# Mutating a minibinder against glycine cleavage system protein H

A phenylalanine on a strand of bacterial glycine cleavage system protein H offers a binder a flat, greasy ring to lean against. Around it lie small side chains, charged groups and a second phenylalanine. Here an 89-residue helical minibinder is mutated against this surface. Every structure and outcome comes from prediction, and none from a binding experiment.

Target sequence: MMEKKVVRVLVDATTGPTVSIGQKVKRGQVVGRFPDGSSVTSPVSGIVKACTFDADKHLLCLFIEKESPPGTNSS

Starting binder: SNPYYAVFQLRPGEEDNRKIVLKKAEKRLKFWKEAEFEEEEDKRIKKSQIKALEFMVRLLKKGKSLKEVIKEMRESPEGFGHMVDAFPN

Computed backbone of the complex, before any changes:
Amino acid sequence: MMEKKVVRVLVDATTGPTVSIGQKVKRGQVVGRFPDGSSVTSPVSGIVKACTFDADKHLLCLFIEKESPPGTNSS
Amino acid sequence: SNPYYAVFQLRPGEEDNRKIVLKKAEKRLKFWKEAEFEEEEDKRIKKSQIKALEFMVRLLKKGKSLKEVIKEMRESPEGFGHMVDAFPN
């Protein structure tokens, strides 16, 4: 049984994310922008499971569920 | 793109369909209830999301529209600002 890990990725709320809940993303894929306009990339390959708003920082938090590591034979 | 629709995964027009909104709210509630986090900030976000979604689901099941739910969340002493500030109205 593989443990699932969910990582939090912060993107600028004004421009918003470039990915949607339910979308599969790869490590290094652009998922949004920093407030300065530069690209934010996912640190993991996985599926976007949730998006929450941080009003104090004016950021969106993407919650990406990491895929199991390569080499797992359970599937 | 509208960040509010990104947060709730609603397509234009779906906000008027209480049944669709309820289904999406319940799906997100299930995710948060099943998710386990080690970091305290993530645990805080989980608790906040569950509380807000349970309030939303409760009102939707009583027949309230999404607009009515958002209004009640804004007026609630619980302080759902982090959720409702994502909506345009």
């Amino acid at each position: 049984m593989m443990e699932k890990k969910v990582v939090r990725v912060l993107v600028d709320a004004t421009t918003g994310p470039t990915v949607s809940i339910g979308q599969k993303v790869k490590r290094g894929q652009v998922v949004g922008r920093f407030p300065d306009g530069s690209s934010v990339t996912s640190p993991v390959s996985g599926i976007v499971k949730a998006c929450t708003f941080d009003a104090d920082k004016h950021l969106l938090c993407l919650f990406i569920e990491k895929e199991s590591p390569p080499g797992t034979n359970s599937s | 793109s509208n960040p509010y629709y990104a947060v709730f995964q609603l397509r234009p027009g779906e906000e008027d369909n209480r049944k669709i909104v309820l289904k999406k709210a319940e799906k997100r509630l299930k995710f948060w209830k099943e998710a386990e986090f080690e970091e305290e900030e993530d645990k805080r976000i989980k608790k906040s999301q569950i509380k807000a979604l349970e309030f939303m689901v409760r009102l939707l099941k009583k027949g309230k529209s999404l607009k009515e739910v958002i209004k009640e969340m804004r007026e609630s002493p619980e302080g759902f600002g982090h959720m409702v500030d994502a909506f345009p109205n």

Each round mutates the reference, the best binder so far, and is compared with it.

## Round 1: Q9A, F37Y, D85V

Binder Q9 hydrogen-bonds to the backbone of target I21, while F37 touches target V6 and F63, and D85 touches target F53. What happens when all three change?

The result is a large predicted loss. The binder cannot be placed reliably, so new contacts are unknown. Alanine cannot make the side-chain hydrogen bond, but any of the mutations could be responsible.

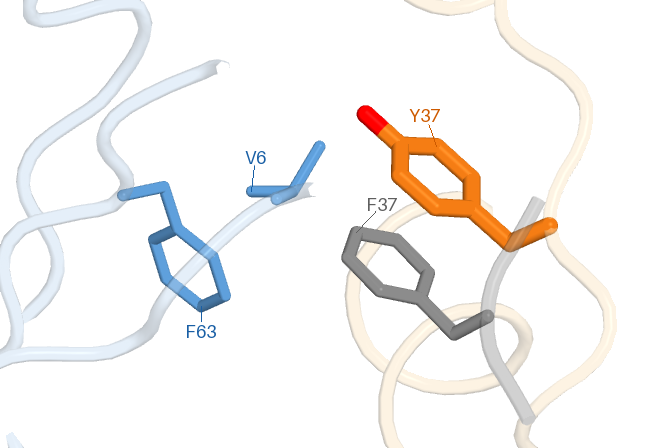
F37Y beside target V6 and F63, with the old side chain gray, the new one orange and target residues blue. Only one of the repeated predictions is pictured each time, with dashes for its possible hydrogen bonds; the description keeps to bonds found in a majority of the models.

## Round 2: K30E

Binder K30, in helix 2, has no lasting contact with the target. Does reversing its charge matter?

Predicted affinity is essentially unchanged, and K30 stays. Glutamate also misses the target, which probably explains the indifference, although binder F31 picks up target V6 and D85 picks up target A55.

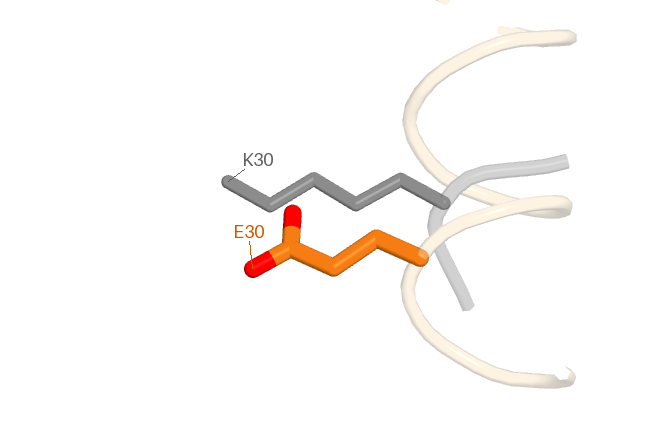
K30E, with no target residue near enough to draw.

## Round 3: Q9N, D85A

Binder Q9 bonds to the backbone of target I21, and D85 rests against target F53. How do shorter side chains fare?

The variant scores above the reference and replaces it. N9 preserves the hydrogen bond and A85 still meets F53. Binder V7 gains target T52, and binder E41 is no longer close to the like-charged target D54. A methyl group may suit the F53 ring better than a carboxylate, but neither mutation is tested alone.

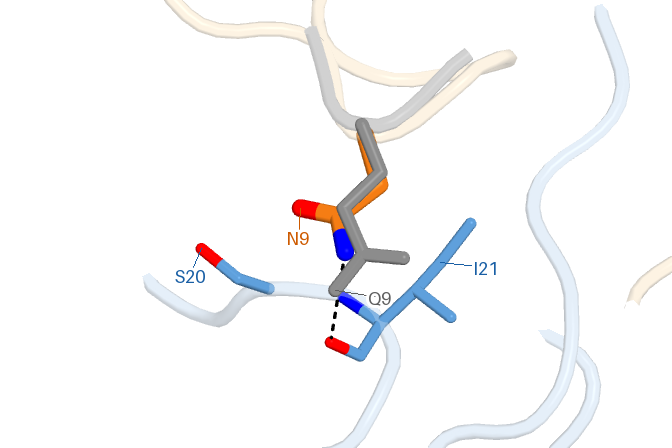
Q9N beside target S20 and I21.

## Round 4: P3Y

Binder P3, in helix 1, only grazes target F53 and L60. What does tyrosine do here?

This binder is predicted to bind more tightly and becomes the reference. Y3 lies against target A13 and F53 and hydrogen-bonds to target H58. Its ring probably covers surface that the compact proline could hardly reach.

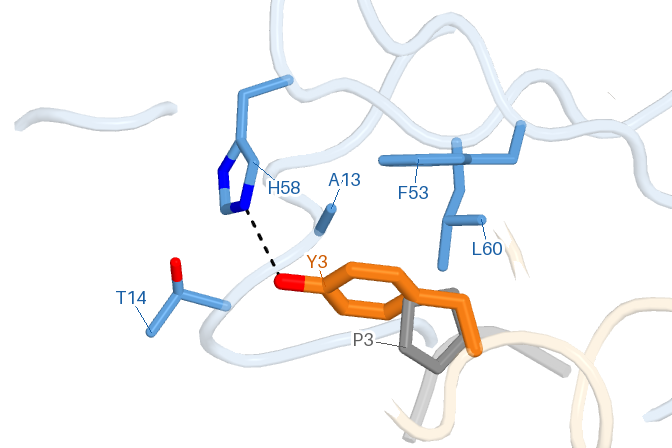
P3Y among target A13, T14, F53, H58 and L60.

## Round 5: F8L, R28Q, E40K

In the current reference, binder R28 touches target I21, while F8 and E40 make no consistent contact. What follows from changing them together?

The predicted effect is positive, and all three are carried forward. Q28 hydrogen-bonds to the backbone of target K49 and touches target A50, while L8 and K40 stay off the interface. Binder I45 gains target T52 and V7 loses target C51. A neutral amide may sit more comfortably than arginine near a lysine, though its share of the gain is unknown.

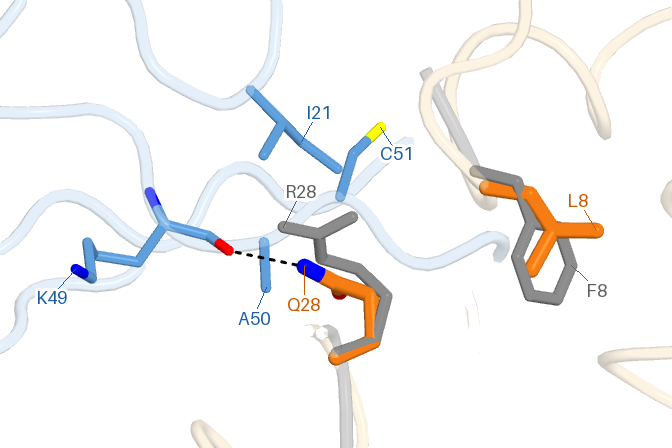
R28Q and F8L, with target I21, K49, A50 and C51.

## Round 6: Y3H, F31M, W32E

Binder Y3 contacts target A13, F53 and H58. F31 covers target V6, K49 and A50, and W32 covers target A50, T52 and F63. How does the binder respond to replacing these rings?

It scores far below the reference, with no trustworthy binding arrangement. Putting glutamate against a largely nonpolar patch is a plausible cause, but this round cannot separate the mutations.

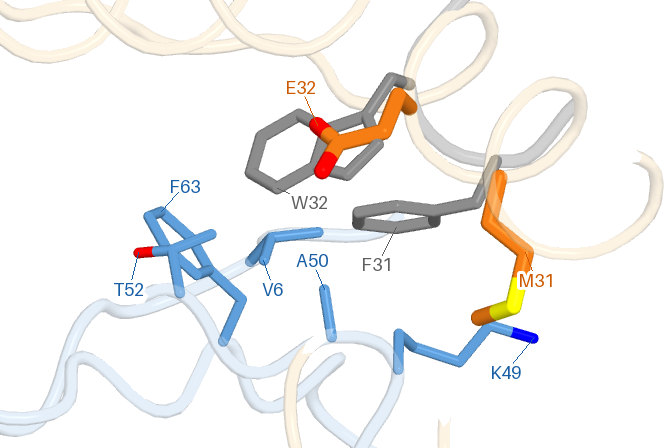
F31M and W32E, overlaid on the earlier design's pose, with target V6, K49, A50, T52 and F63.

## Round 7: W32F, Q49H, A86V

Binder W32 spans target A50, T52 and F63, Q49 touches target T52, and A86 touches target F53. What do phenylalanine, histidine and valine bring?

Predicted affinity decreases sharply, so none is kept. F32 and H49 retain the same partners, but V86 leaves F53. Binder H82 loses target D54 and A55, and Y3 packs less against target H58. The branched valine may unsettle helix 5, or the smaller ring at 32 may fill its space less well.

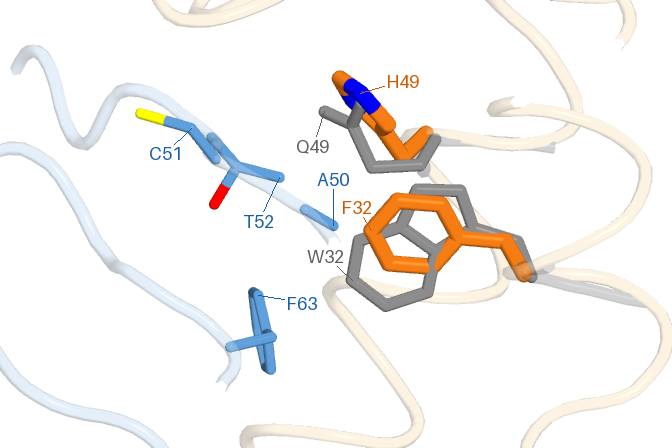
W32F and Q49H near target A50, C51, T52 and F63.

## Round 8: W32M

Binder W32 lies across target A50, T52 and F63. How does a flexible hydrophobic side chain compare?

Alone, this mutation brings a large predicted loss and is dropped. M32 merely brushes A50, and binder Q28 loses its bond to target K49. A new salt bridge from binder E38 to target K5 does not compensate. The patch seems to need the broad, rigid surface of tryptophan.

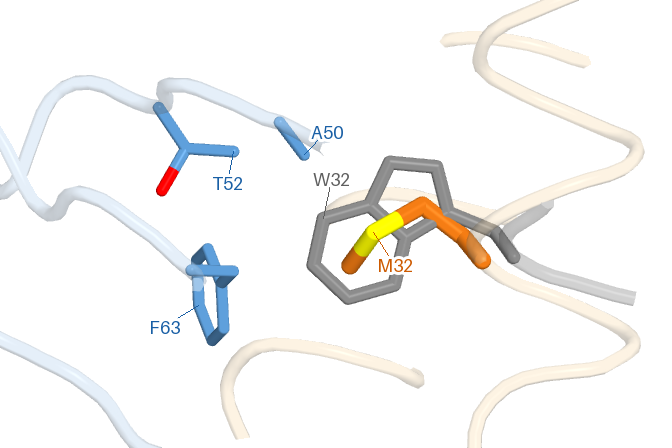
W32M beside target A50, T52 and F63.

## Round 9: Y3H

Binder Y3 touches target A13 and F53 and hydrogen-bonds to target H58. What does histidine do on its own?

The variant scores level with the reference, which keeps Y3. H3 holds A13 and F53 and trades H58 for target L60. A flat ring therefore seems to matter more than that hydrogen bond, and the loss in round 6 more likely comes from F31M, W32E or both.

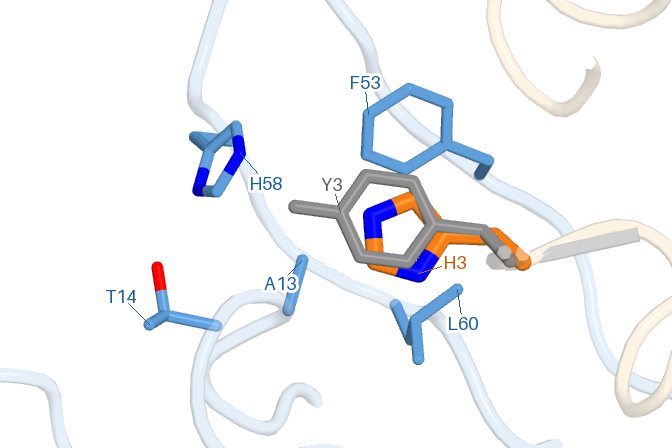
Y3H among target A13, T14, F53, H58 and L60.

## Round 10: Q28F, F37W, E41D

Binder Q28 bonds to the backbone of target K49, F37 meets target V6 and F63, and E41 lies along target R8. What comes of two larger side chains and a shorter acid?

The binder is predicted to bind much more weakly, and the reference stands. F28 touches target I21 and A50 but cannot make the hydrogen bond. W37 keeps the same partners, while D41 scarcely reaches R8. Either weakened polar position could contribute.

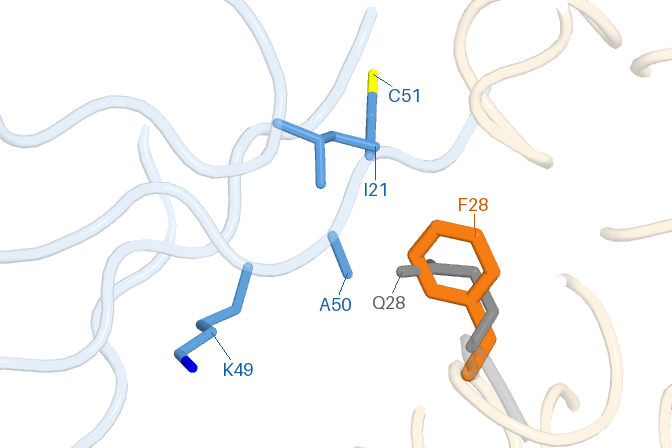
Q28F near target I21, K49, A50 and C51.

## Round 11: Y3P, W32F, H82V

Binder Y3 contacts target A13, F53 and H58, and W32 contacts target A50, T52 and F63. H82 lies along target D54, A55 and D56, bonding to the A55 backbone. Where do these mutations leave the design?

They leave it far below the reference. F32 keeps its partners, but P3 only skims target A13 and L60, and V82 gives up its former contacts for a faint touch of F53. Undoing round 4 probably explains part of the predicted loss.

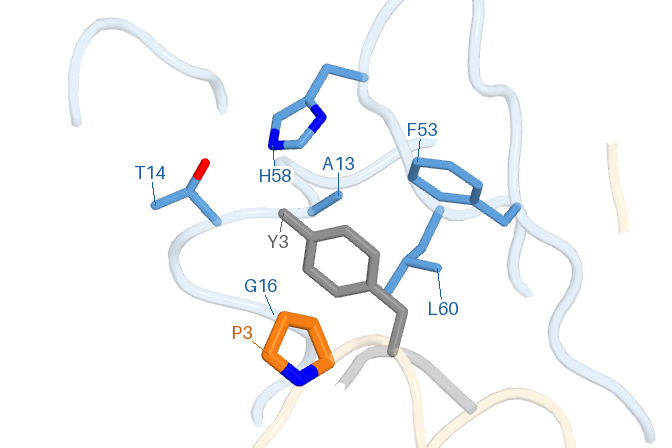
Y3P near target A13, F53, H58 and L60.

## Round 12: Y3W, A6Y, F37D

Binder Y3 meets target A13, F53 and H58, A6 lightly touches target P17, I21 and C51, and F37 covers target V6 and F63. What is the net effect?

The predicted effect is strongly negative, and the variant is discarded. W3 contacts target F53 and L60, and Y6 contacts P17 and C51, but D37 leaves the interface. Uncovering V6 and F63 may be costly, as may crowding around helix 1.

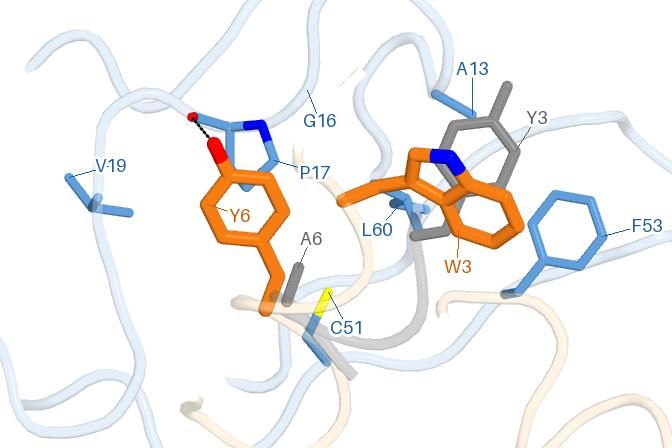
Y3W and A6Y with target A13, P17, C51, F53 and L60.

## Round 13: A6I

Binder A6 sits just within reach of target P17, I21 and C51. What does isoleucine change?

Predicted affinity decreases, so alanine stays. I6 presses against P17 and C51, but binder Y3 loses target H58 and V7 loses target T52. The added bulk probably nudges helix 1, gaining local contact at its neighbors' expense.

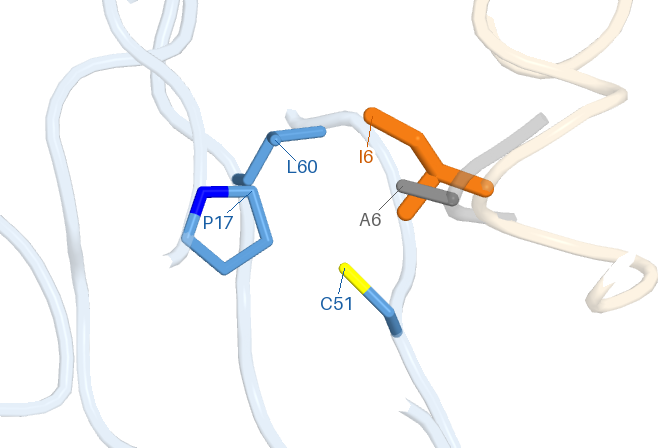
A6I beside target P17, C51 and L60.

## Round 14: N9F, Q28L, W32F

Binder N9 touches target I21, Q28 bonds to the backbone of target K49, and W32 spans target A50, T52 and F63. How does this set of hydrophobic replacements perform?

It gives a large predicted loss and is set aside. The binder shifts position: F9 meets target I21 and C51, L28 lacks the hydrogen bond, F32 loses T52, and binder Y3 loses target A13 and F53. Every variant containing W32F has fared badly, but always alongside other mutations.

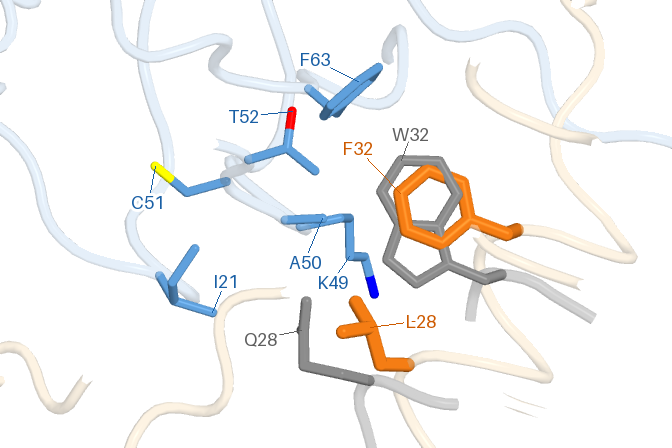
W32F and Q28L with target I21, K49, A50, T52 and F63.

## Round 15: D42W

Binder D42, in helix 3, forms a salt bridge with target R8. What happens with tryptophan in its place?

The variant is predicted to bind far more weakly, and D42 remains. W42 touches target R8, C61 and F63, and binder E39 takes up a salt bridge to R8. However, binder F37 loses target V6 and E41 loses R8. The ring probably both removes a well-placed charge and displaces its neighbors.

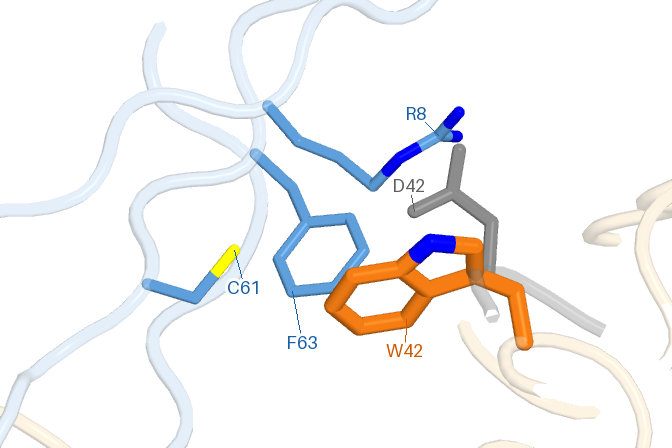
D42W beside target R8, C61 and F63.

## Round 16: F31W

Binder F31 rests on target V6, K49 and A50. Does a larger ring make a difference?

There is no clear predicted gain or loss, so F31 is retained. W31 has the same partners, while binder Q28 stops touching A50. The position appears to have room for extra bulk without profiting from it.

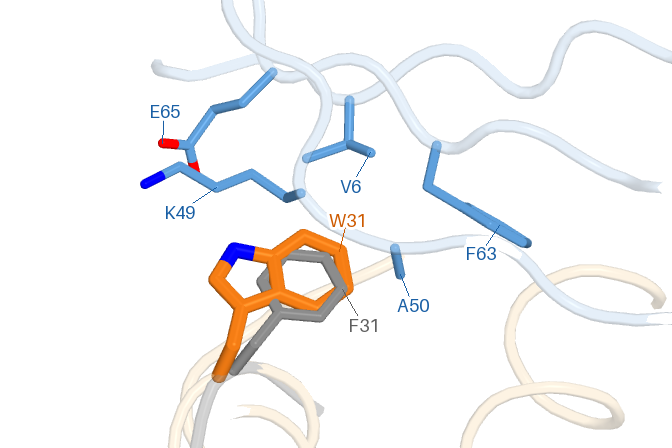
F31W near target V6, K49, A50, F63 and E65.

## What the target wants

The best design is the round 5 reference, carrying P3Y, F8L, Q9N, R28Q, E40K and D85A. It scores far above the starting binder, and its interface is predicted with confidence.

Final binder: SNYYYAVLNLRPGEEDNRKIVLKKAEKQLKFWKEAEFEEKEDKRIKKSQIKALEFMVRLLKKGKSLKEVIKEMRESPEGFGHMVAAFPN

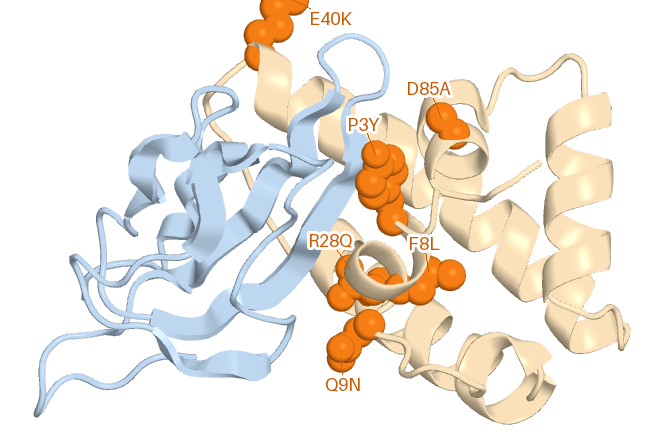
The final complex, with the target pale blue, the binder pale orange and side chains that differ from the start as orange spheres.

The predictions favor tryptophan at binder position 32, across target A50, T52 and F63, flanked by aromatic rings at 31 and 37. They also favor tyrosine or histidine at 3, against target A13 and F53, and a compact acid at 42 to pair with target R8.

Evidence from combined mutations is less certain. It supports amides at binder positions 9 and 28 near target I21 and K49, alanines at 85 and 86 against target F53, and histidine at 82 along the loop that holds target A55.

The predictions argue against shrinking binder W32, replacing D42 with a large ring, or adding bulk at A6. On this surface, a side chain that gains contacts can still lower predicted affinity, apparently by disturbing those its neighbors already make.